Scientist: How does an antibody grip a mostly helical surface crowded with carboxylates, with a few hydrophobic side chains and an arginine among them? That is the problem at this site on a Rhizobium toxin.

Target sequence: MKRLIFSPKATLDIDQIYDYTEEMWSSEQAESYIFAIRDHCDALIAGTARGRTINGIKPGYLALVSGSHFIVYKDDARTVTIILILHRRMNIGSHL

Starting antibody Fv: VH: QVQLVQSGAEVKKPGESVKVSCKASGYNFAAHEMHWVRQAPGQGLEWMGWILARKDTTQYNEKFKGRVTITADKSTSTAYMELSSLRSEDTAVYYCARRKIVSLYWGQGTTVTVSS VL: DIQMTQSPSSLSASVGDRVTITCKASQNIYYSFAWYQQKPGKAPKLLISSLGLLKSGVPSRFSGSGSGTDFTLTISSLQPEDFATYFCQQTKSYPWTFGQGTKVEIK

Predicted starting complex, target first:
């Protein structure tokens, strides 16, 4: 099974998503939301989920939907690296 | 930079009360849970409860039922923990801790000594 | 209440050793889990948040694994500054509970 690695940017994005969701709704909903993100990441390394290319994303990067966000990642032979987590209404090209 | 600065050490007698303060800075105090955890000398950690100042919502460990009151002042970004009817077994270091995600970020601790 | 059981309660190891500390929850807590380091006279310090994310500024020799009920903290090459007590914590349900701690001593 491949290793799962979170970039520093992805870690910051998770922190910011949690803070926003907690402020808008609750810590319970924020927790559930980030756990869903982690479940999708685990599905990538288990081979039970796969993202797709989307316009404006760097070649070699894939995007998997989790709720209102894209999980942007790179899938290598031995590792899946989570590059960043981007709100779906954002301009992807301006972040990549 | 997030900082949690607690009030100084307290010496109390059995039956008295203690009120420990925790001043927060560097983040949106009212929007995040503030937890209280204590540690008796040479012992493990014991969760006491939390407050969310924005909603004035509290949760307490039932072990402390009726003895602990957790409050917050949004205007000063300060949380308080008051423990009443003190006993010698309440001698401990009392920590405030800010929740982020499912983890805690801790103040420096306040030593409370209860002796006759 | 969810009980958190750490193993071992203490250990002695040499600088450079690989050290593994385990924590078992009495019921499934998913990712609602964290590891803390506490040095004598100091507050606990977060090492690894839930999701296995290493706290910023924590050396890369620290790693966490597991979900559900069985969790591990690994120090890949023990350093003199790693002499401390390590606690696990669950945040799945109230009351929040901690493991009893693992004291790591350097031989």
């Amino acid at each position: 099974m491949k290793r799962l690695i979170f970039s520093p940017k992805a870690t910051l994005d998770i922190d910011q998503i949690y803070d926003y969701t907690e402020e808008m709704w609750s810590s319970e909903q924020a927790e559930s939301y980030i756990f869903a993100i982690r479940d999708h990441c685990d599905a990538l390394i288990a081979g039970t989920a796969r993202g797709r290319t989307i316009n404006g994303i760097k070649p070699g990067y894939l995007a998997l939907v989790s709720g209102s966000h894209f999980i942007v990642y790179k899938d290598d032979a031995r590792t899946v690296t989570i590059i960043l987590i981007l709100h779906r209404r954002m301009n992807i090209g301006s972040h990549l | 930079q997030v900082q949690l600065v607690q009030s100084g050490a307290e010496v109390k007698k059995p039956g008295e009360s203690v009120k420990v303060s925790c001043k927060a800075s560097g983040y949106n105090f009212a929007a995040h849970e503030m937890h209280w955890v204590r540690q008796a000398p040479g012992q493990g950690l014991e969760w006491m409860g939390w407050i969310l100042a924005r909603k004035d919502t509290t949760q307490y460990n039932e072990k402390f039922k009726g003895r602990v009151t957790i409050t917050a002042d949004k205007s000063t970004s300060t949380a308080y923990m008051e423990l009443s009817s003190l006993r010698s077994e309440d001698t401990a270091v009392y920590y405030c801790a800010r929740r982020k995600i499912v983890s805690l970020y801790w103040g420096q601790g306040t030593t409370v000594t209860v002796s006759s | 209440d969810i009980q958190m059981t750490q193993s071992p309660s203490s250990l002695s190891a040499s600088v450079g050793d690989r050290v593994t500390i385990t924590c078992k929850a009495s019921q499934n807590i998913y990712y609602s889990f964290a590891w803390y380091q506490q040095k004598p006279g100091k507050a606990p310090k977060l090492l690894i948040s839930s999701l296995g994310l290493l706290k910023s500024g924590v050396p890369s020799r620290f790693s966490g694994s597991g979900s559900g009920t069985d969790f591990t903290l690994t120090i890949s090459s023990l350093q003199p500054e790693d002499f401390a007590t390590y606690f696990c914590q669950q945040t799945k349900s109230y009351p929040w509970t901690f493991g009893q701690g693992t004291k790591v001593e350097i031989k």

Colleague: All the structures and binding effects here are computed, not measured. H: and L: mark the binder's heavy and light chains, target residues have no prefix, and numbering is sequential along each chain. Each design edits the best so far, the parent sequence, which changes only when something beats it.

Scientist: What happens with L:Tyr31Pro/L:Ser32Tyr/L:Leu53Asn?

Colleague: L:Tyr31 lies against Phe35 and Arg38 and hydrogen-bonds to Asp39 and Asp42. L:Ser32 grazes Glu31 and Phe35, and L:Leu53 rests on Phe6. Predicted affinity falls sharply. No reliable pose emerges, but proline cannot donate hydrogen bonds as tyrosine does, which may contribute.

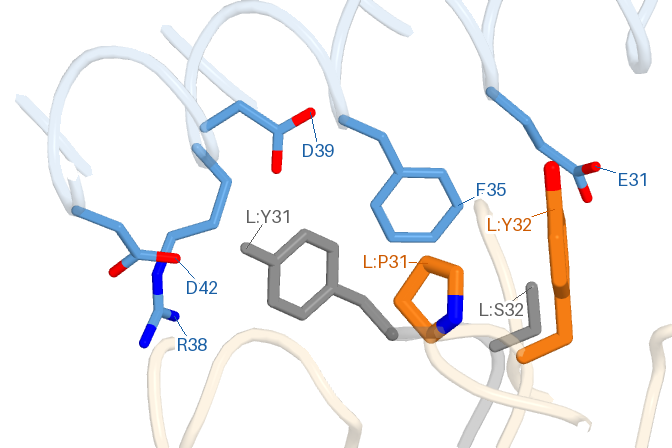
L:Tyr31Pro/L:Ser32Tyr near Glu31, Phe35, Arg38, Asp39 and Asp42, with old side chains gray, new ones orange and target residues blue. The close-ups each come from a single predicted structure, whose polar contacts are dashed; the text follows the consensus of the predictions, so the two can differ.

Scientist: And H:Lys100Arg/H:Ile101His/L:Ser32Leu?

Colleague: In CDR-H3, H:Lys100 touches Asp15 and forms a salt bridge with Asp19, while H:Ile101 meets Tyr18 through packing and a backbone hydrogen bond. L:Ser32 makes only glancing contact. This is a poorer predicted binder. Its placement is uncertain, but since the positive charge survives, shape may be the trouble.

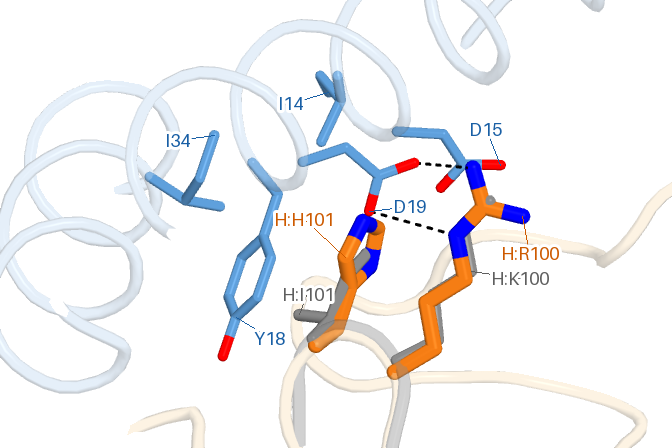
H:Lys100Arg/H:Ile101His beside Asp15, Tyr18 and Asp19.

Scientist: What about H:Ala31Gly/L:Lys55Arg?

Colleague: H:Ala31 sits against Glu23, and L:Lys55 has no lasting contact. Predicted affinity rises, and this becomes the parent sequence. L:Arg55 forms a salt bridge with Asp15, while the glycine only brushes Glu22 and Glu23, and H:Ile101 loses its hydrogen bond. Arginine's longer reach plausibly helps, though neither edit appears alone.

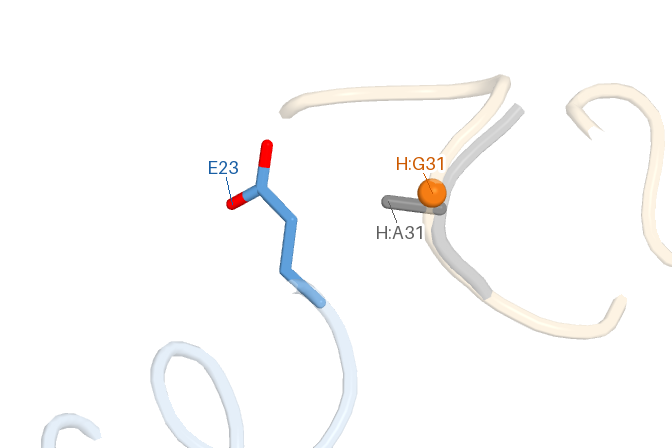
H:Ala31Gly beside Glu23.

Scientist: How does L:Tyr30Ser/L:Tyr31Thr/L:Arg55Gly fare?

Colleague: Both CDR-L1 tyrosines lean on Phe35, L:Tyr31 also engages Arg38, Asp39 and Asp42, and L:Arg55 pairs with Asp15. The combination is predicted to impair binding severely. There is no dependable structure, but such short replacements probably give up both aromatic packing and the ion pair.

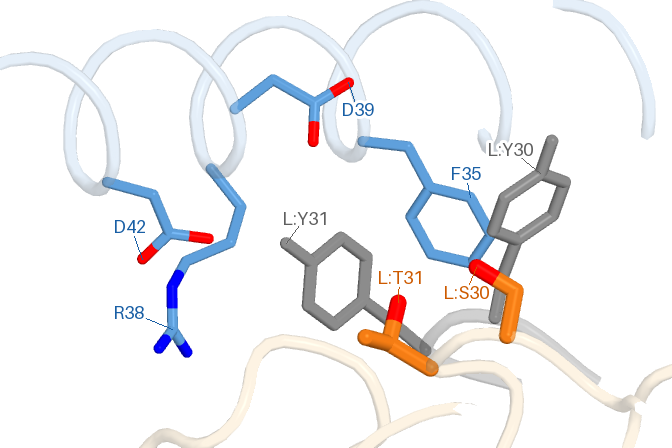
L:Tyr30Ser/L:Tyr31Thr, laid onto the parent's pose, near Phe35, Arg38, Asp39 and Asp42.

Scientist: And L:Tyr31Ser/L:Leu51Phe?

Colleague: L:Tyr31 spans Phe35, Arg38, Asp39 and Asp42. L:Leu51 nestles against Ile34, Phe35 and Arg38, its backbone hydrogen-bonding to that arginine. The design is a much poorer predicted binder. Phenylalanine keeps leucine's contacts, whereas serine holds none of tyrosine's, so the missing tyrosine is the likelier cause.

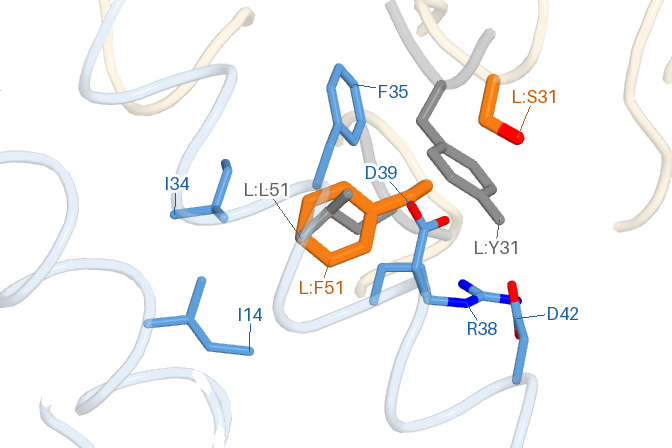
L:Tyr31Ser/L:Leu51Phe near Ile34, Phe35, Arg38, Asp39 and Asp42.

Scientist: What does H:Asn28Tyr/L:Tyr31Asp do?

Colleague: H:Asn28 hydrogen-bonds to Glu23, and L:Tyr31 has the same partners as before. Predicted affinity falls steeply. The pose is unresolved, though a carboxylate near Asp39 and Asp42 would be expected to repel them.

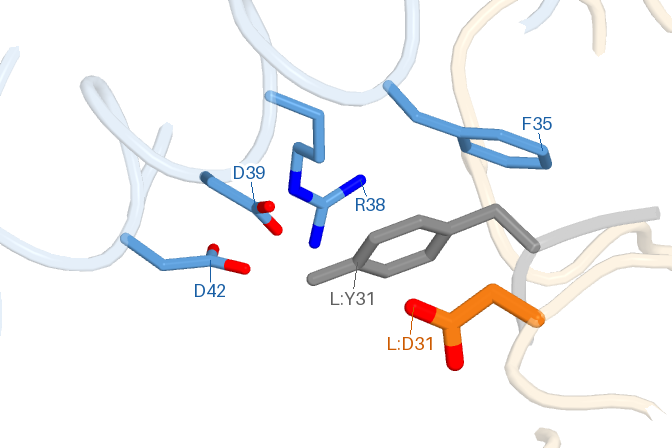
L:Tyr31Asp facing Phe35, Arg38, Asp39 and Asp42.

Scientist: What about H:Ile101Asp/L:Leu51Tyr?

Colleague: H:Ile101 now contacts Tyr18 and Ile34, and L:Leu51 covers Ile34, Phe35 and Arg38. The pair is predicted to impair binding. The aspartate makes a backbone hydrogen bond to Tyr18 but brings its charge near Asp15, and the tyrosine touches only Arg38. Repulsion and lost hydrophobic contact may both matter.

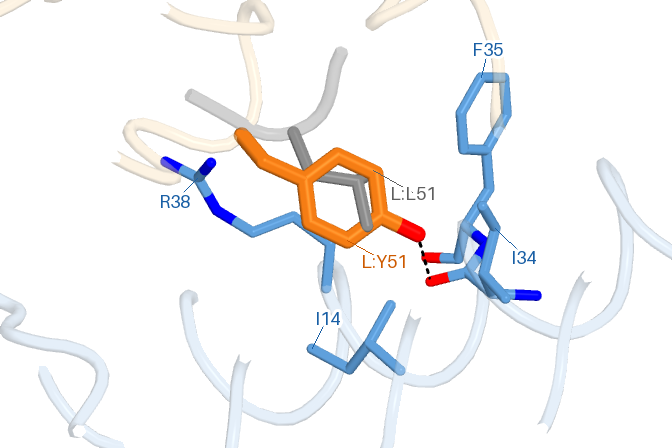
L:Leu51Tyr among Ile14, Ile34, Phe35 and Arg38.

Scientist: And H:Arg99Phe/L:Ser32Glu?

Colleague: H:Arg99 hydrogen-bonds to Tyr18, and L:Ser32 skims Glu31 and Phe35. This is a far poorer predicted binder. Phenylalanine finds no stable partner, the new glutamate sits near Glu31, and H:Lys100 leaves Asp15. Removing a positive charge while adding a negative one probably suits this acidic surface badly.

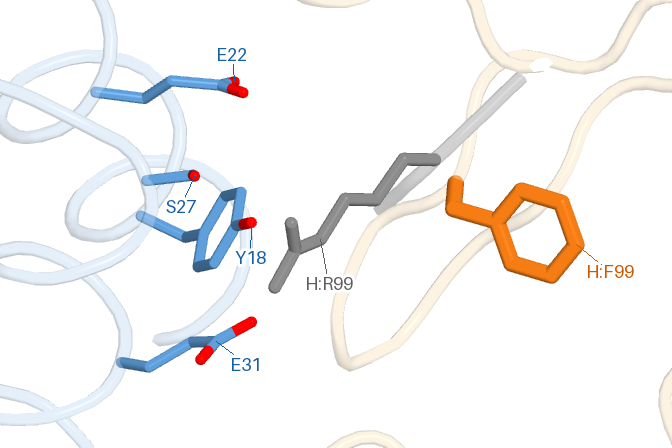
H:Arg99Phe near Tyr18, Glu22, Ser27 and Glu31.

Scientist: How about H:Arg99Gln/H:Ile101Leu?

Colleague: Both original residues meet Tyr18, and the isoleucine also meets Ile34. Predicted affinity falls. The replacements keep those contacts, so local pairing doesn't explain it. Elsewhere, H:His32 loses Asp19, and H:Glu33 loses its Ser27 hydrogen bond while escaping Glu22's like charge, suggesting a shift in CDR-H1.

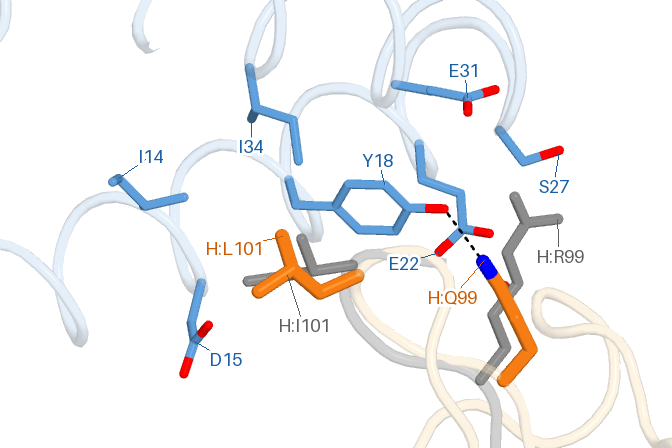
H:Arg99Gln/H:Ile101Leu around Tyr18, Ser27, Glu31 and Ile34.

Scientist: What comes of H:Asn28Ser/H:Lys100Leu/L:Leu51Thr?

Colleague: H:Asn28 bonds to Glu23, H:Lys100 meets Asp15 and Asp19, and L:Leu51 contacts Ile34, Phe35 and Arg38. These edits are predicted to impair binding greatly. Without a trustworthy pose, I can only suspect that several separate footholds weaken together.

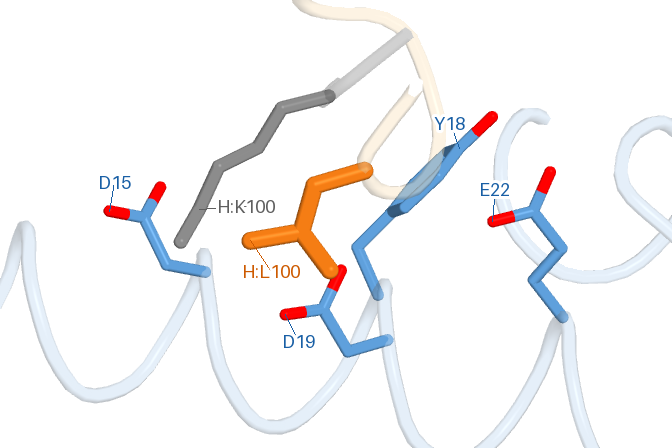
H:Lys100Leu, laid onto the parent's pose, near Asp15, Tyr18, Asp19 and Glu22.

Scientist: And L:Tyr31Asp/L:Leu51Met?

Colleague: The original residues share Phe35 and Arg38, with the tyrosine also bonding to Asp39 and Asp42. The result is a poorer predicted binder. Aspartate keeps Phe35 but sits near Asp42's negative charge. Methionine retains leucine's contacts and adds Ile14. Elsewhere, H:Arg99 gains Ser27, L:Ser50 gains Phe35 and L:Leu53 gains Thr11. These additions may explain why the loss is milder than in the earlier L:Tyr31Asp design.

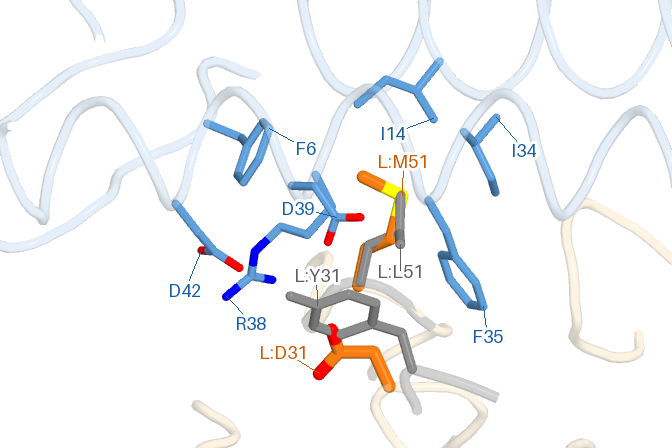
L:Tyr31Asp/L:Leu51Met near Ile14, Ile34, Phe35, Arg38 and Asp42.

Scientist: What does H:Val102Ser/H:Ser103Gly do?

Colleague: H:Val102 presses against Glu31, while H:Ser103 has no persistent contact. This is a better predicted binder and becomes the parent sequence. Neither new residue steadily touches the target, so the contacts offer little explanation. Perhaps Glu31 is better solvated without valine, or glycine eases the loop's conformation.

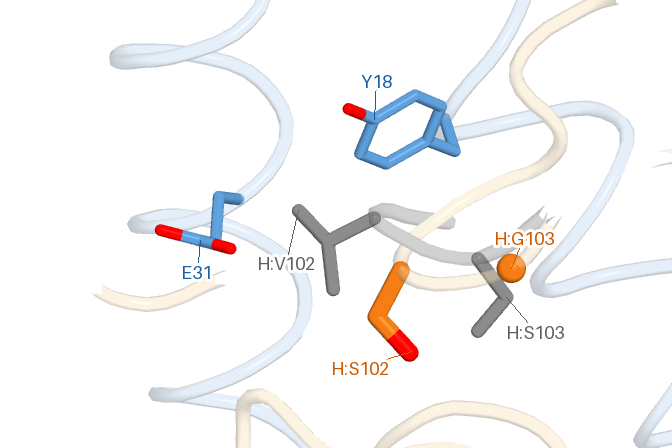
H:Val102Ser/H:Ser103Gly near Tyr18 and Glu31.

Scientist: How does H:Arg98Ile/H:Lys100Tyr fare?

Colleague: In this parent, both basic residues form salt bridges with Asp19, and the lysine also touches Asp15. Predicted affinity falls. Isoleucine has no lasting partner, and tyrosine merely grazes the two aspartates. H:Asn28 and H:His32 lose contacts too, although L:Tyr31 regains a hydrogen bond to Asp39. Leaving Asp19 without either countercharge is a likely cost.

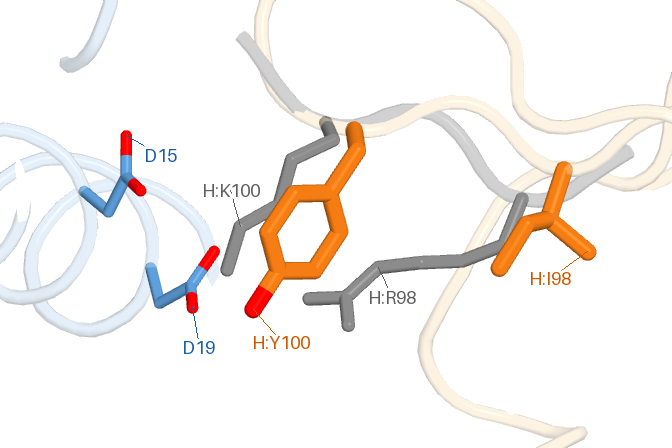
H:Arg98Ile/H:Lys100Tyr beside Asp15 and Asp19.

Scientist: And H:Glu33Trp/H:Arg98Ser?

Colleague: H:Glu33 hydrogen-bonds to Ser27 but lies near the like-charged Glu22, and H:Arg98 pairs with Asp19. The combination is predicted to impair binding. Tryptophan rests on Glu22, and the light chain gains contacts with Asp39 and Ile14, but serine holds nothing. Again H:Asn28 loses Glu23, and H:His32 loses Asp19 and Glu22. Both designs that replace H:Arg98 share these losses, so it may help seat CDR-H1.

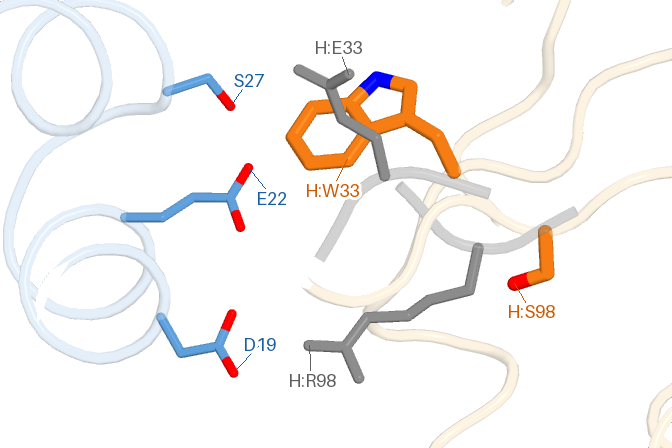
H:Glu33Trp/H:Arg98Ser near Asp19, Glu22 and Ser27.

Scientist: What about L:Tyr30Arg/L:Phe33Leu/L:Gly52Ser?

Colleague: L:Tyr30 lies on Phe35 and hydrogen-bonds to Asp39, L:Phe33 has no regular target contact, and L:Gly52 just brushes Arg38. The edits are predicted to improve binding, and all three enter the parent sequence. L:Arg30 keeps Phe35 and forms a salt bridge with Asp39, L:Ser52 hydrogen-bonds to Arg38, and L:Leu33 stays off the interface. The heavy chain gains contacts with Glu22, Ser27 and Glu31, while H:Ile101 leaves Asp15 and L:Leu51 leaves Ile34 and Phe35. Arginine plausibly suits a ring beside a carboxylate, offering both packing and charge, but its share of the gain isn't isolated.

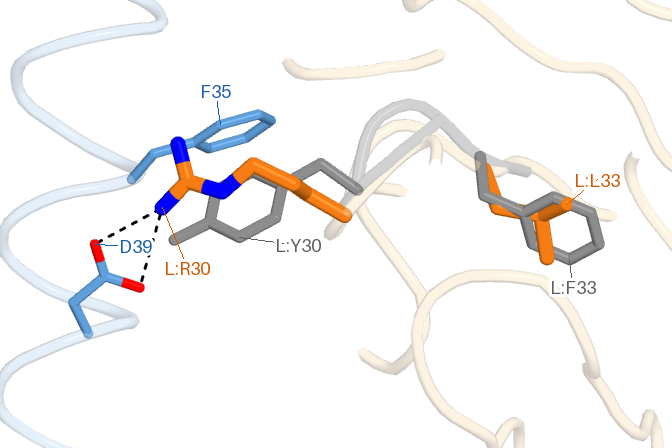
L:Tyr30Arg/L:Phe33Leu with Phe35 and Asp39.

Scientist: And H:Glu33His/H:Lys100Met?

Colleague: H:Glu33 bonds to Ser27 and, through its backbone, to Glu22, but its charge lies near Glu22 and Glu28. H:Lys100 pairs with Asp19. Predicted affinity is essentially unchanged, so the parent sequence stays. Histidine keeps Ser27, and methionine only skims Asp15 and Tyr18. H:Arg54 and H:Lys55 lose hydrogen bonds to the backbone of Glu23 and Trp25 respectively, while L:Tyr31 gains one to Arg38's backbone. Relieved repulsion may offset the lost salt bridge, especially with H:Arg98 still present.

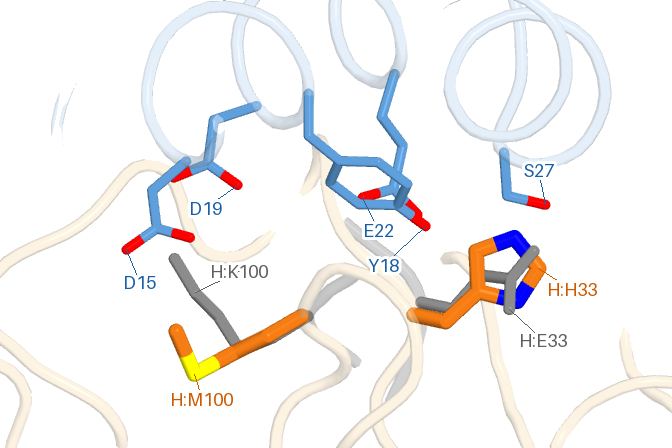
H:Glu33His/H:Lys100Met near Asp15, Tyr18, Asp19, Glu22 and Ser27.

Scientist: Which design comes out best overall?

Colleague: The one carrying H:Ala31Gly/H:Val102Ser/H:Ser103Gly and L:Tyr30Arg/L:Phe33Leu/L:Gly52Ser/L:Lys55Arg. It is a far better predicted binder than the start, with a confidently modelled interface.

Its sequence: VH: QVQLVQSGAEVKKPGESVKVSCKASGYNFAGHEMHWVRQAPGQGLEWMGWILARKDTTQYNEKFKGRVTITADKSTSTAYMELSSLRSEDTAVYYCARRKISGLYWGQGTTVTVSS VL: DIQMTQSPSSLSASVGDRVTITCKASQNIRYSLAWYQQKPGKAPKLLISSLSLLRSGVPSRFSGSGSGTDFTLTISSLQPEDFATYFCQQTKSYPWTFGQGTKVEIK

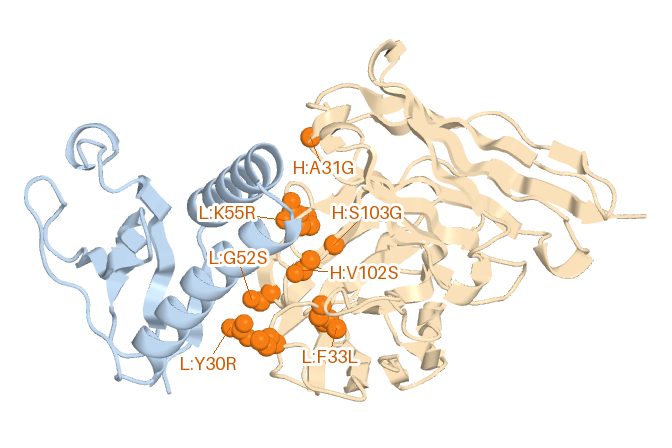
The whole final complex, with the target pale blue, the binder pale orange and side chains that differ from the start as orange spheres.

Scientist: So what does this target want from a binder?

Colleague: The predictions favor positive side chains facing its carboxylates: L:Arg55 at Asp15, H:Arg98 and H:Lys100 at Asp19, H:Arg99 at Glu31 and L:Arg30 at Asp39. The lysine appears replaceable by methionine, at least alongside H:Glu33His.

They also favor L:Tyr31, which combines packing against Phe35 and Arg38 with hydrogen bonds to Asp39 and Asp42. Aliphatic residues cover the hydrophobic spots, with H:Ile101 on Tyr18 and Ile34, and L:Leu53 on Phe6 and Ile14. Small polar L:Ser50 and L:Ser52 hydrogen-bond to Arg38, while H:His32, H:Arg54 and H:Lys55 hold the stretch from Glu22 to Trp25.

Because the edits come in groups, rules for single positions remain inferences. Still, the predictions argue against replacing L:Tyr31, L:Leu51 or H:Ile101, enlarging L:Ser32, removing the CDR-H3 arginines, or adding carboxylates beside the target's own.